The target was phosphoribosylglycinamide formyltransferase 1 from an Altiarchaeales archaeon, or possibly one domain of it.

Target sequence: MKVHRMALAHGVKISGCTVMFVDEGKDTGPIIIQKAVPVLEDDTEDTLAERVMSAEKVAYSEALRLFGENRLQVLGDRVRILRKD

Starting nanobody, numbered sequentially along the chain: DVQLQESGGGSVQAGGSLTLSCTASGLGGDPNLMGWYRQAPGKERELIATISDEGYTYYKDSVQGRFIITRDNTGDNTKSTVTLQMNRLKPEDTAVYYCNTKFFRTRRETWGQGTRVTVSS

Predicted complex (target, then binder):
Amino acid sequence: MKVHRMALAHGVKISGCTVMFVDEGKDTGPIIIQKAVPVLEDDTEDTLAERVMSAEKVAYSEALRLFGENRLQVLGDRVRILRKD
Amino acid sequence: DVQLQESGGGSVQAGGSLTLSCTASGLGGDPNLMGWYRQAPGKERELIATISDEGYTYYKDSVQGRFIITRDNTGDNTKSTVTLQMNRLKPEDTAVYYCNTKFFRTRRETWGQGTRVTVSS
């Protein structure tokens, strides 16, 4: 909730979420999926949080599908999404 | 090493239900994905549903709304049980169903032996 309060206080127009899986030896991993959501003029912390959470669930589900289908190729700090064959 | 113990399966008439279960041990507390794949005769193995150790899910479109995947982890995440409730079964759901685990960090996979599900018209 604090991140959404700060976004609203700073007047940002775009928010979103980033999905990554943790790499060996790091606290973070390469970005798999990002989703942007608009910040609307009448947003509260709660309405913005719900919009971000909804996008995050969709993004995470897609990342899990790609991971399970062995379609995520890590190339250094990047991830390529392989075609389904 | 990860060990998988599968149970469930069998034969039902179209419209029926079955429950598959898979217990994974030896997970070592590492974040992982568990899920179910299936392979019908003459077809490639396909991913049908997954669930992370945190409870995030994915469902293939053809099973969305009919299949429900759930997961129980021990508190230290060294052992997990995943259940696939399969409802309103159709003849095209006939396949061998495989439990799978895959670690997010290492990508190491472990497969179950497979459980046959037959749906009669």

All structures and outcomes here came from computational predictions of the binding interface, and none was measured.

## Mutant 1: Y58->F

With Y58->F in CDR2, the nanobody was expected to bind about as well as the starting design. Tyrosine had rested against target R65, and phenylalanine kept that contact while also touching target S61. The hydroxyl therefore seemed dispensable. The substitution was not kept.

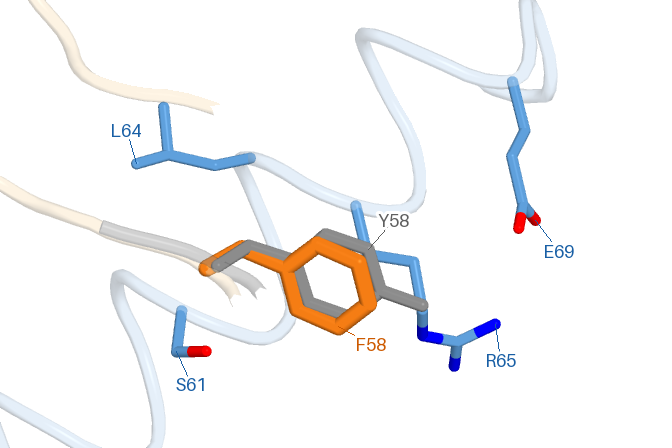
Y58->F near target S61, L64, R65 and E69, with the old side chain in gray, the new one in orange and target residues in blue. Dashes in these pictures mark polar contacts in a single prediction; the text goes by what most predictions agree on, which may be fewer bonds.

## Mutant 2: Y58->E

Y58->E was expected to give a weaker binder than the starting design. Glutamate left target R65 and lay against target E69, bringing negative charges together. The pose shifted, and binder T57 lost its backbone hydrogen bond to target S61. Both the missing ring and the repulsion may have contributed.

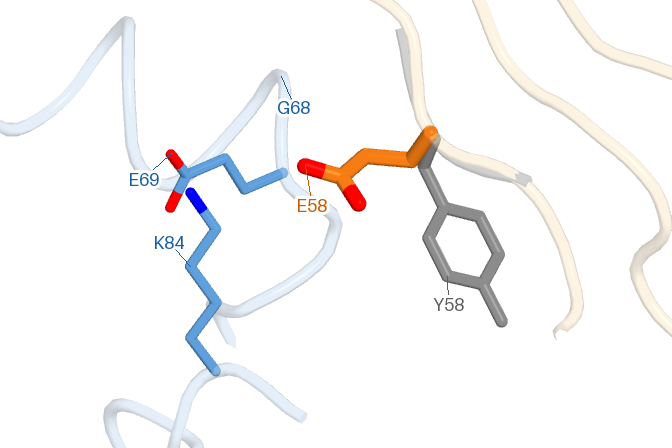
Y58->E near target G68, E69 and K84, with the old binder laid onto the new pose.

## Mutant 3: F104->I

The CDR3 substitution F104->I also produced a mutant expected to be a weaker binder. Phenylalanine had sat in a hydrophobic patch formed by target F21, L64 and F67. Isoleucine still reached F21 and F67 but not L64, and its smaller, branched side chain probably matched those rings less well.

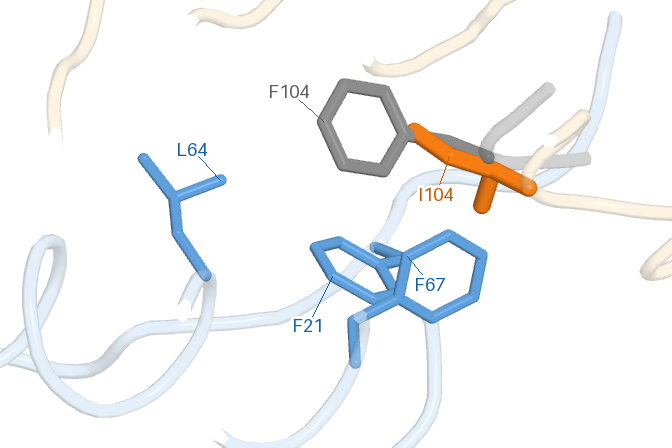
F104->I beside target F21, L64 and F67.

## Mutant 4: Y58->P and F104->G

Together, Y58->P and F104->G were expected to make a much weaker binder. No reliable pose emerged. The mutant lacked the rings that had met target R65 and the hydrophobic patch, and both new residues can disturb a backbone, so the loss could not be assigned to either alone.

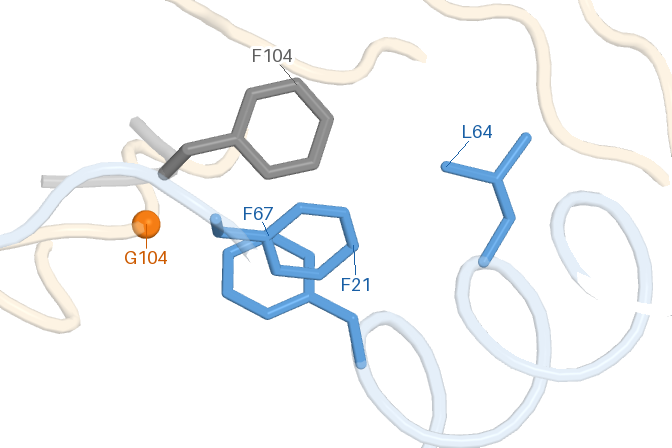
F104->G beside target F21, L64 and F67, with the mutant laid onto the earlier pose.

## Mutant 5: F104->Y

F104->Y left predicted binding about unchanged and was not adopted. Like isoleucine, tyrosine touched target F21 and F67 but lost L64. That contact was thus unlikely to explain the isoleucine result, and an aromatic ring seemed to matter more.

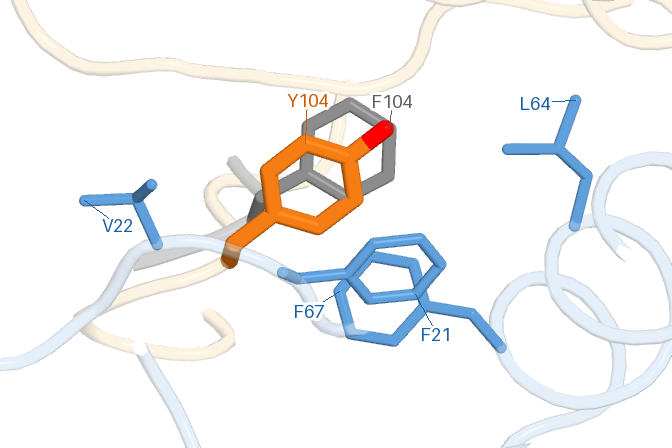
F104->Y beside target F21, V22, L64 and F67.

## Mutant 6: Y58->W

A weaker binder was expected from Y58->W. Where tyrosine had lain against target R65, the tryptophan mutant could not be placed with confidence. Since phenylalanine had been tolerated, the larger ring system may have been too bulky for this spot.

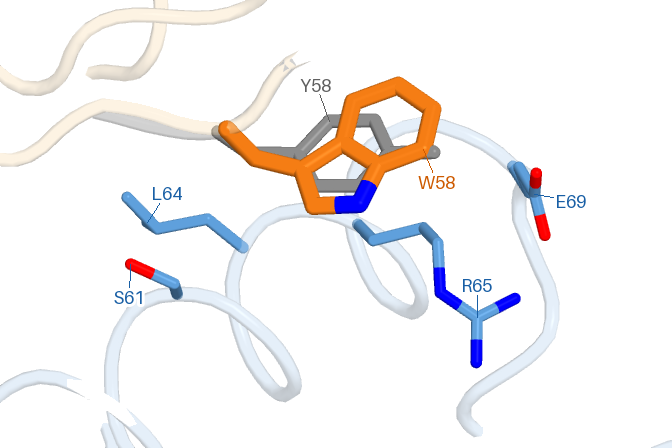
Y58->W near target S61, L64, R65 and E69.

## Mutant 7: Y56->M

The CDR2 mutant Y56->M was expected to be a comparable binder to the starting design, which stayed in place. Methionine leaned on target Y60 just as tyrosine had, suggesting that a flexible hydrophobic chain could supply this contact.

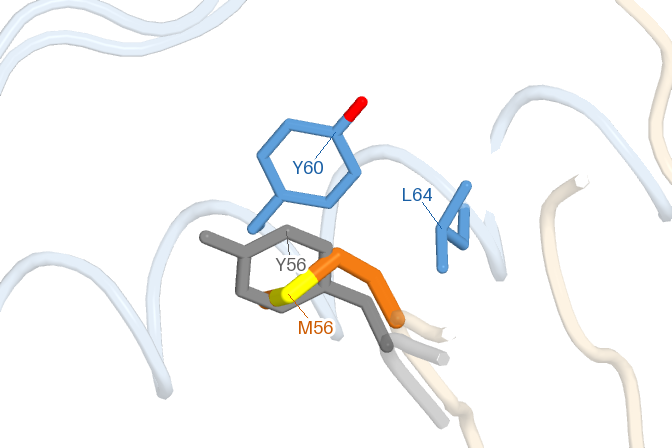
Y56->M beside target Y60 and L64.

## Mutant 8: Y58->Q

With Y58->Q, the nanobody was expected to be a weaker binder. It adopted a different pose, in which glutamine touched target E69 instead of R65. Glutamine is uncharged, so the earlier glutamate result probably reflected the loss of the ring and not just repulsion.

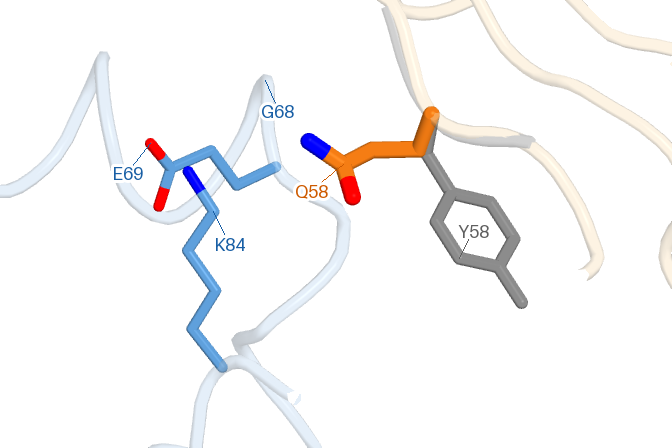
Y58->Q near target G68, E69 and K84, with the old binder laid onto the new pose.

## Mutant 9: R107->N

R107->N in CDR3 was expected to give neither a stronger nor a weaker binder, and was set aside. Arginine had lain against target F67 and hydrogen-bonded to the backbone of target L72, whereas the shorter asparagine only grazed F67. The arginine's contacts apparently added little overall.

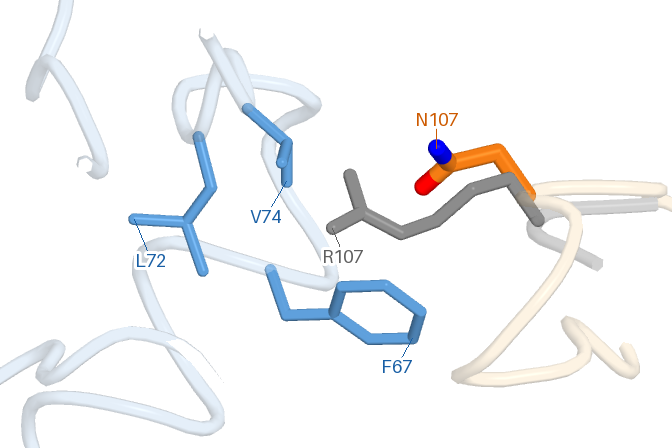
R107->N near target F67, L72 and V74.

## Mutant 10: R107->N and E109->H

Combining R107->N with E109->H in CDR3 gave a mutant expected to be a weaker binder. Its pose was uncertain. Because R107->N alone had been neutral, the cost pointed to E109->H or to the pairing. Binder E109 had only brushed target N70, so its contacts offered little explanation.

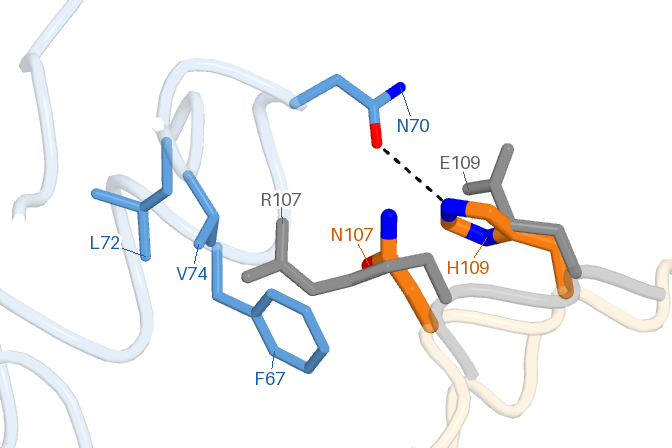
R107->N and E109->H near target F67, N70, L72 and V74.

## Mutant 11: F103->Y and R107->H

The CDR3 pair F103->Y and R107->H was expected to make a stronger binder than the starting design. Position 103 hardly touched target F67 before or after. Histidine at 107 stayed against F67, where its ring might suit the aromatic surface, but lacked arginine's hydrogen bond to target L72. Neither substitution was tested alone, and the contacts did not clearly explain the gain. This mutant became the best design so far.

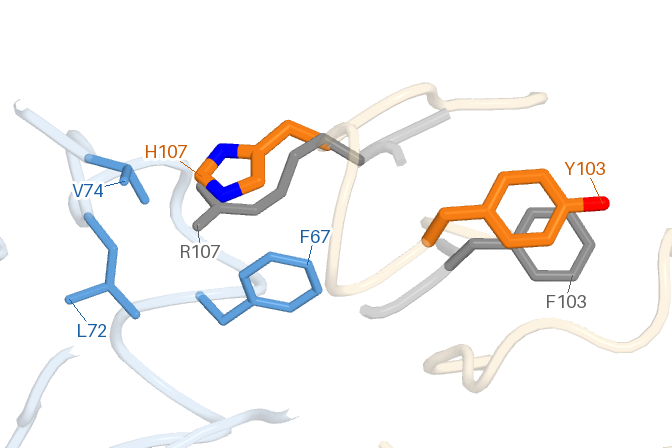
R107->H and F103->Y near target F67, L72 and V74.

## Mutant 12: P31->V

Adding P31->V in CDR1 was expected to yield a stronger binder than the best design so far. Proline had only skimmed target E24, while valine settled against target F21 at the hydrophobic patch. Binder Y56 and Y58 also gained contact with target L64, and binder D30 no longer sat near the like-charged target E24. Better hydrophobic packing and a less constrained loop were both plausible causes. The substitution was carried forward.

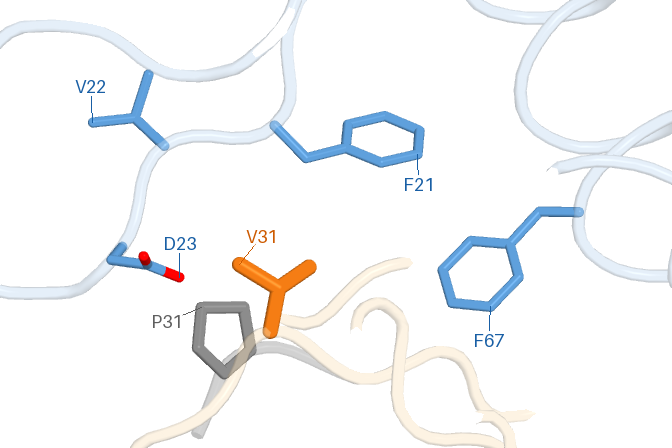
P31->V near target F21, V22, D23 and F67, with the old binder laid onto the new pose.

## Mutant 13: F104->S

F104->S was expected to be a much weaker binder than the best design so far. In that design, phenylalanine nestled among target F21, P30, I32, F67, L72 and V74. Serine reached only F21 and F67, and the recently gained contacts of binder V31, Y56 and Y58 disappeared. A small polar side chain probably left this hydrophobic pocket unfilled.

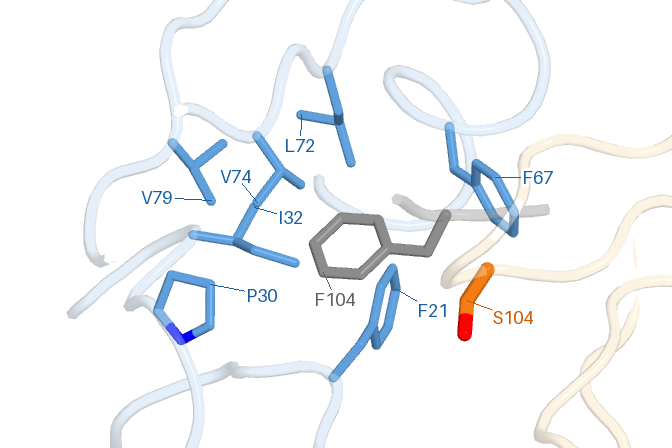
F104->S among target F21, P30, I32, F67, L72, V74 and V79.

## Mutant 14: Y58->R

A much weaker binder was expected with Y58->R. Tyrosine now lay along target S61, L64 and R65. Arginine ended up against target E69 and N70 in a different pose, hydrogen-bonding to the N70 backbone. The new bond apparently could not replace the ring's packing, and a positive charge may have been unwelcome beside R65.

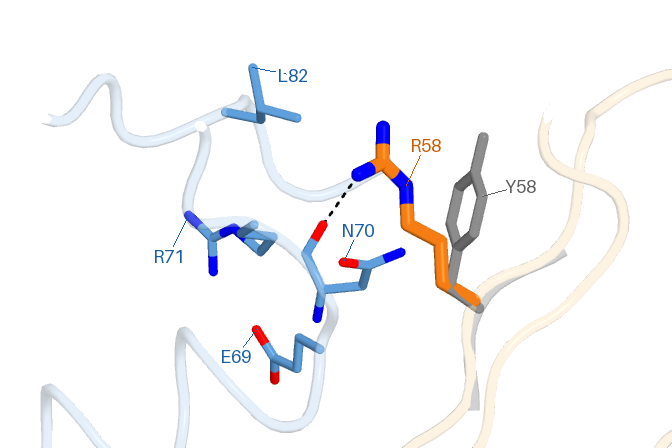
Y58->R near target E69, N70, R71 and L82, with the old binder laid onto the new pose.

## Mutant 15: G29->E

The CDR1 substitution G29->E was expected to make a weaker binder. Both glycine and glutamate made only marginal contact with target E24, so the contacts did not explain the loss. Added negative charge near an acidic target loop, or reduced backbone freedom, might have been responsible.

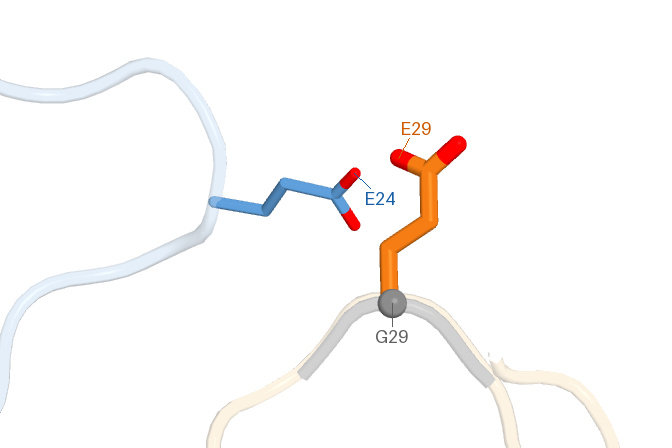
G29->E near target E24.

## Mutant 16: Y103->N

With Y103->N, the nanobody was expected to be a much weaker binder. Neither residue more than grazed target F67, yet binder V31 lost target F21, and binder Y56 and Y58 lost target L64. The effect seemed indirect: an aromatic ring at 103 may have supported the shape of the binding loops.

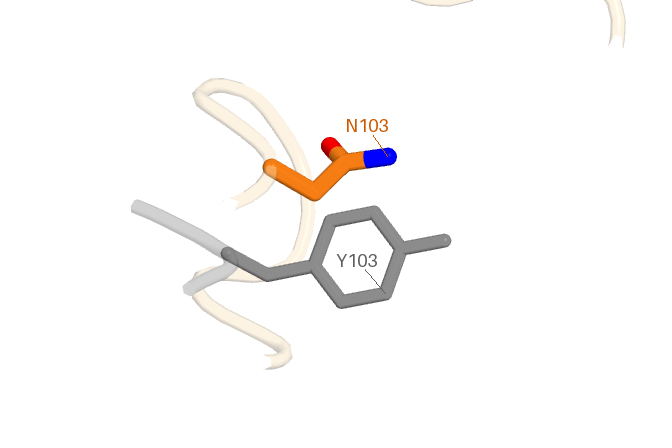
Y103->N, with no target residue close enough to be drawn.

## Mutant 17: Y56->W

Y56->W was expected to give a stronger binder than the best design so far. Tyrosine had touched target Y60 and L64, whereas tryptophan spread along the helix over target E56, K57 and Y60. Binder T50 picked up target L64, and binder G29 formed a backbone-to-backbone hydrogen bond with target E24. The broad ring probably covered more of the helix than tyrosine or methionine could. This substitution was kept.

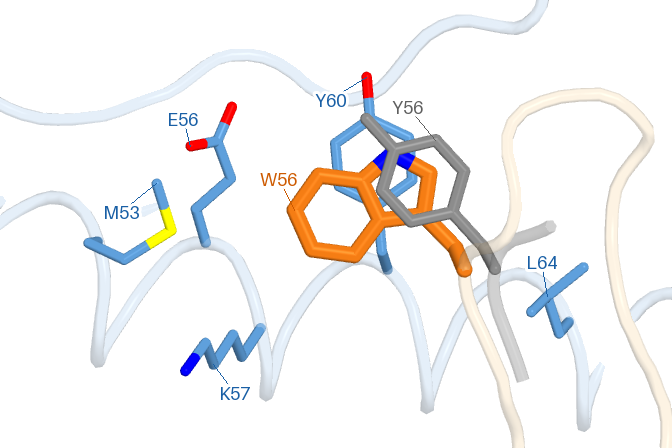
Y56->W beside target M53, E56, K57, Y60 and L64.

## Mutant 18: K102->M

The CDR3 mutant K102->M was expected to be a much weaker binder than the best design so far. Lysine had lain against target F67 and hydrogen-bonded to target N70, but methionine gave no dependable pose. Methionine has a similar shape without the charged amine, so that polar tip was probably important.

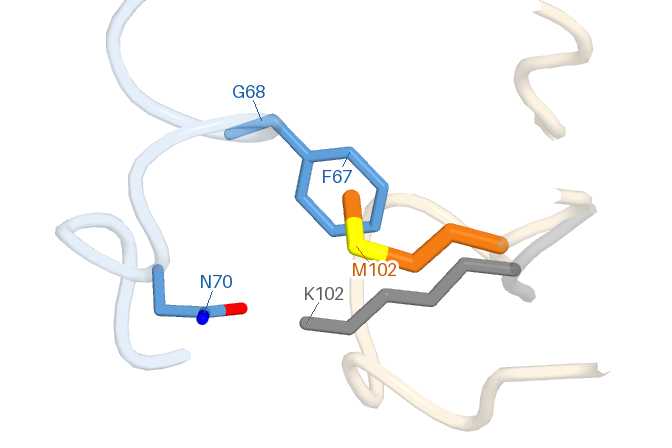
K102->M near target F67, G68 and N70, with the mutant laid onto the earlier pose.

## Mutant 19: Y58->E and H107->K

Y58->E together with H107->K was expected to produce a much weaker binder. No convincing pose was found. The substitutions removed the ring lying on target S61, L64 and R65, along with the histidine, which by now hydrogen-bonded to the target L72 backbone. Y58->E had been unfavorable in the starting design and probably contributed, but the share due to H107->K was unknown.

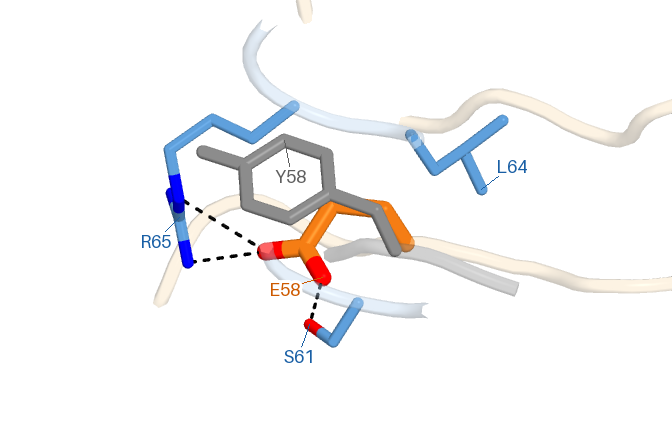
Y58->E near target S61, L64 and R65.

## The best design and the target's preferences

The best design overall was mutant 17, carrying P31->V, Y56->W, F103->Y and R107->H. It was expected to be a much stronger binder than the starting design, although its modelled interface was only moderately confident.

Final sequence: DVQLQESGGGSVQAGGSLTLSCTASGLGGDVNLMGWYRQAPGKERELIATISDEGWTYYKDSVQGRFIITRDNTGDNTKSTVTLQMNRLKPEDTAVYYCNTKYFRTHRETWGQGTRVTVSS

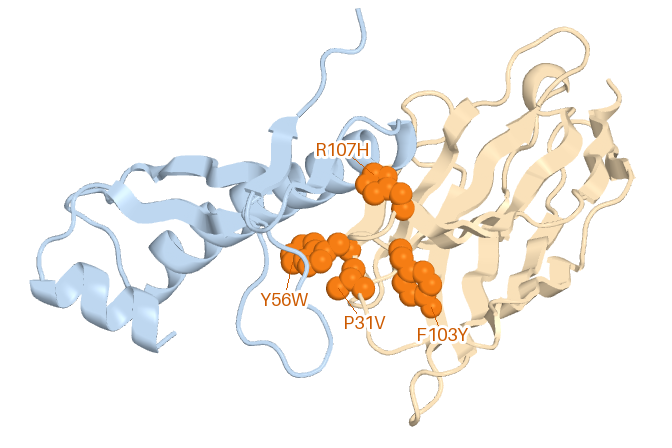
The final complex, with the target in pale blue, the binder in pale orange and the side chains that differ from the start as orange spheres.

The predictions favored covering the target's hydrophobic surface around F21, L64 and F67. Binder position 104 needed an aromatic ring there, with isoleucine and especially serine doing worse, while binder V31 and L33 added aliphatic packing. Along the target helix, tryptophan suited binder position 56, and tyrosine or phenylalanine suited position 58. An aromatic residue was also preferred at 103, despite its minimal contact.

Among polar contacts, the predictions favored keeping binder K102 for its hydrogen bond to target N70. Position 107 was more tolerant, accommodating arginine, asparagine or histidine. Binder Y37 bonded to the target G68 backbone and binder R105 formed a salt bridge with target D23, but neither was varied.

The substitutions to avoid, by these predictions, were charged, amide or oversized side chains at binder position 58, small polar residues at 103 or 104, methionine at 102, and glutamate at 29 beside the target's acidic loop.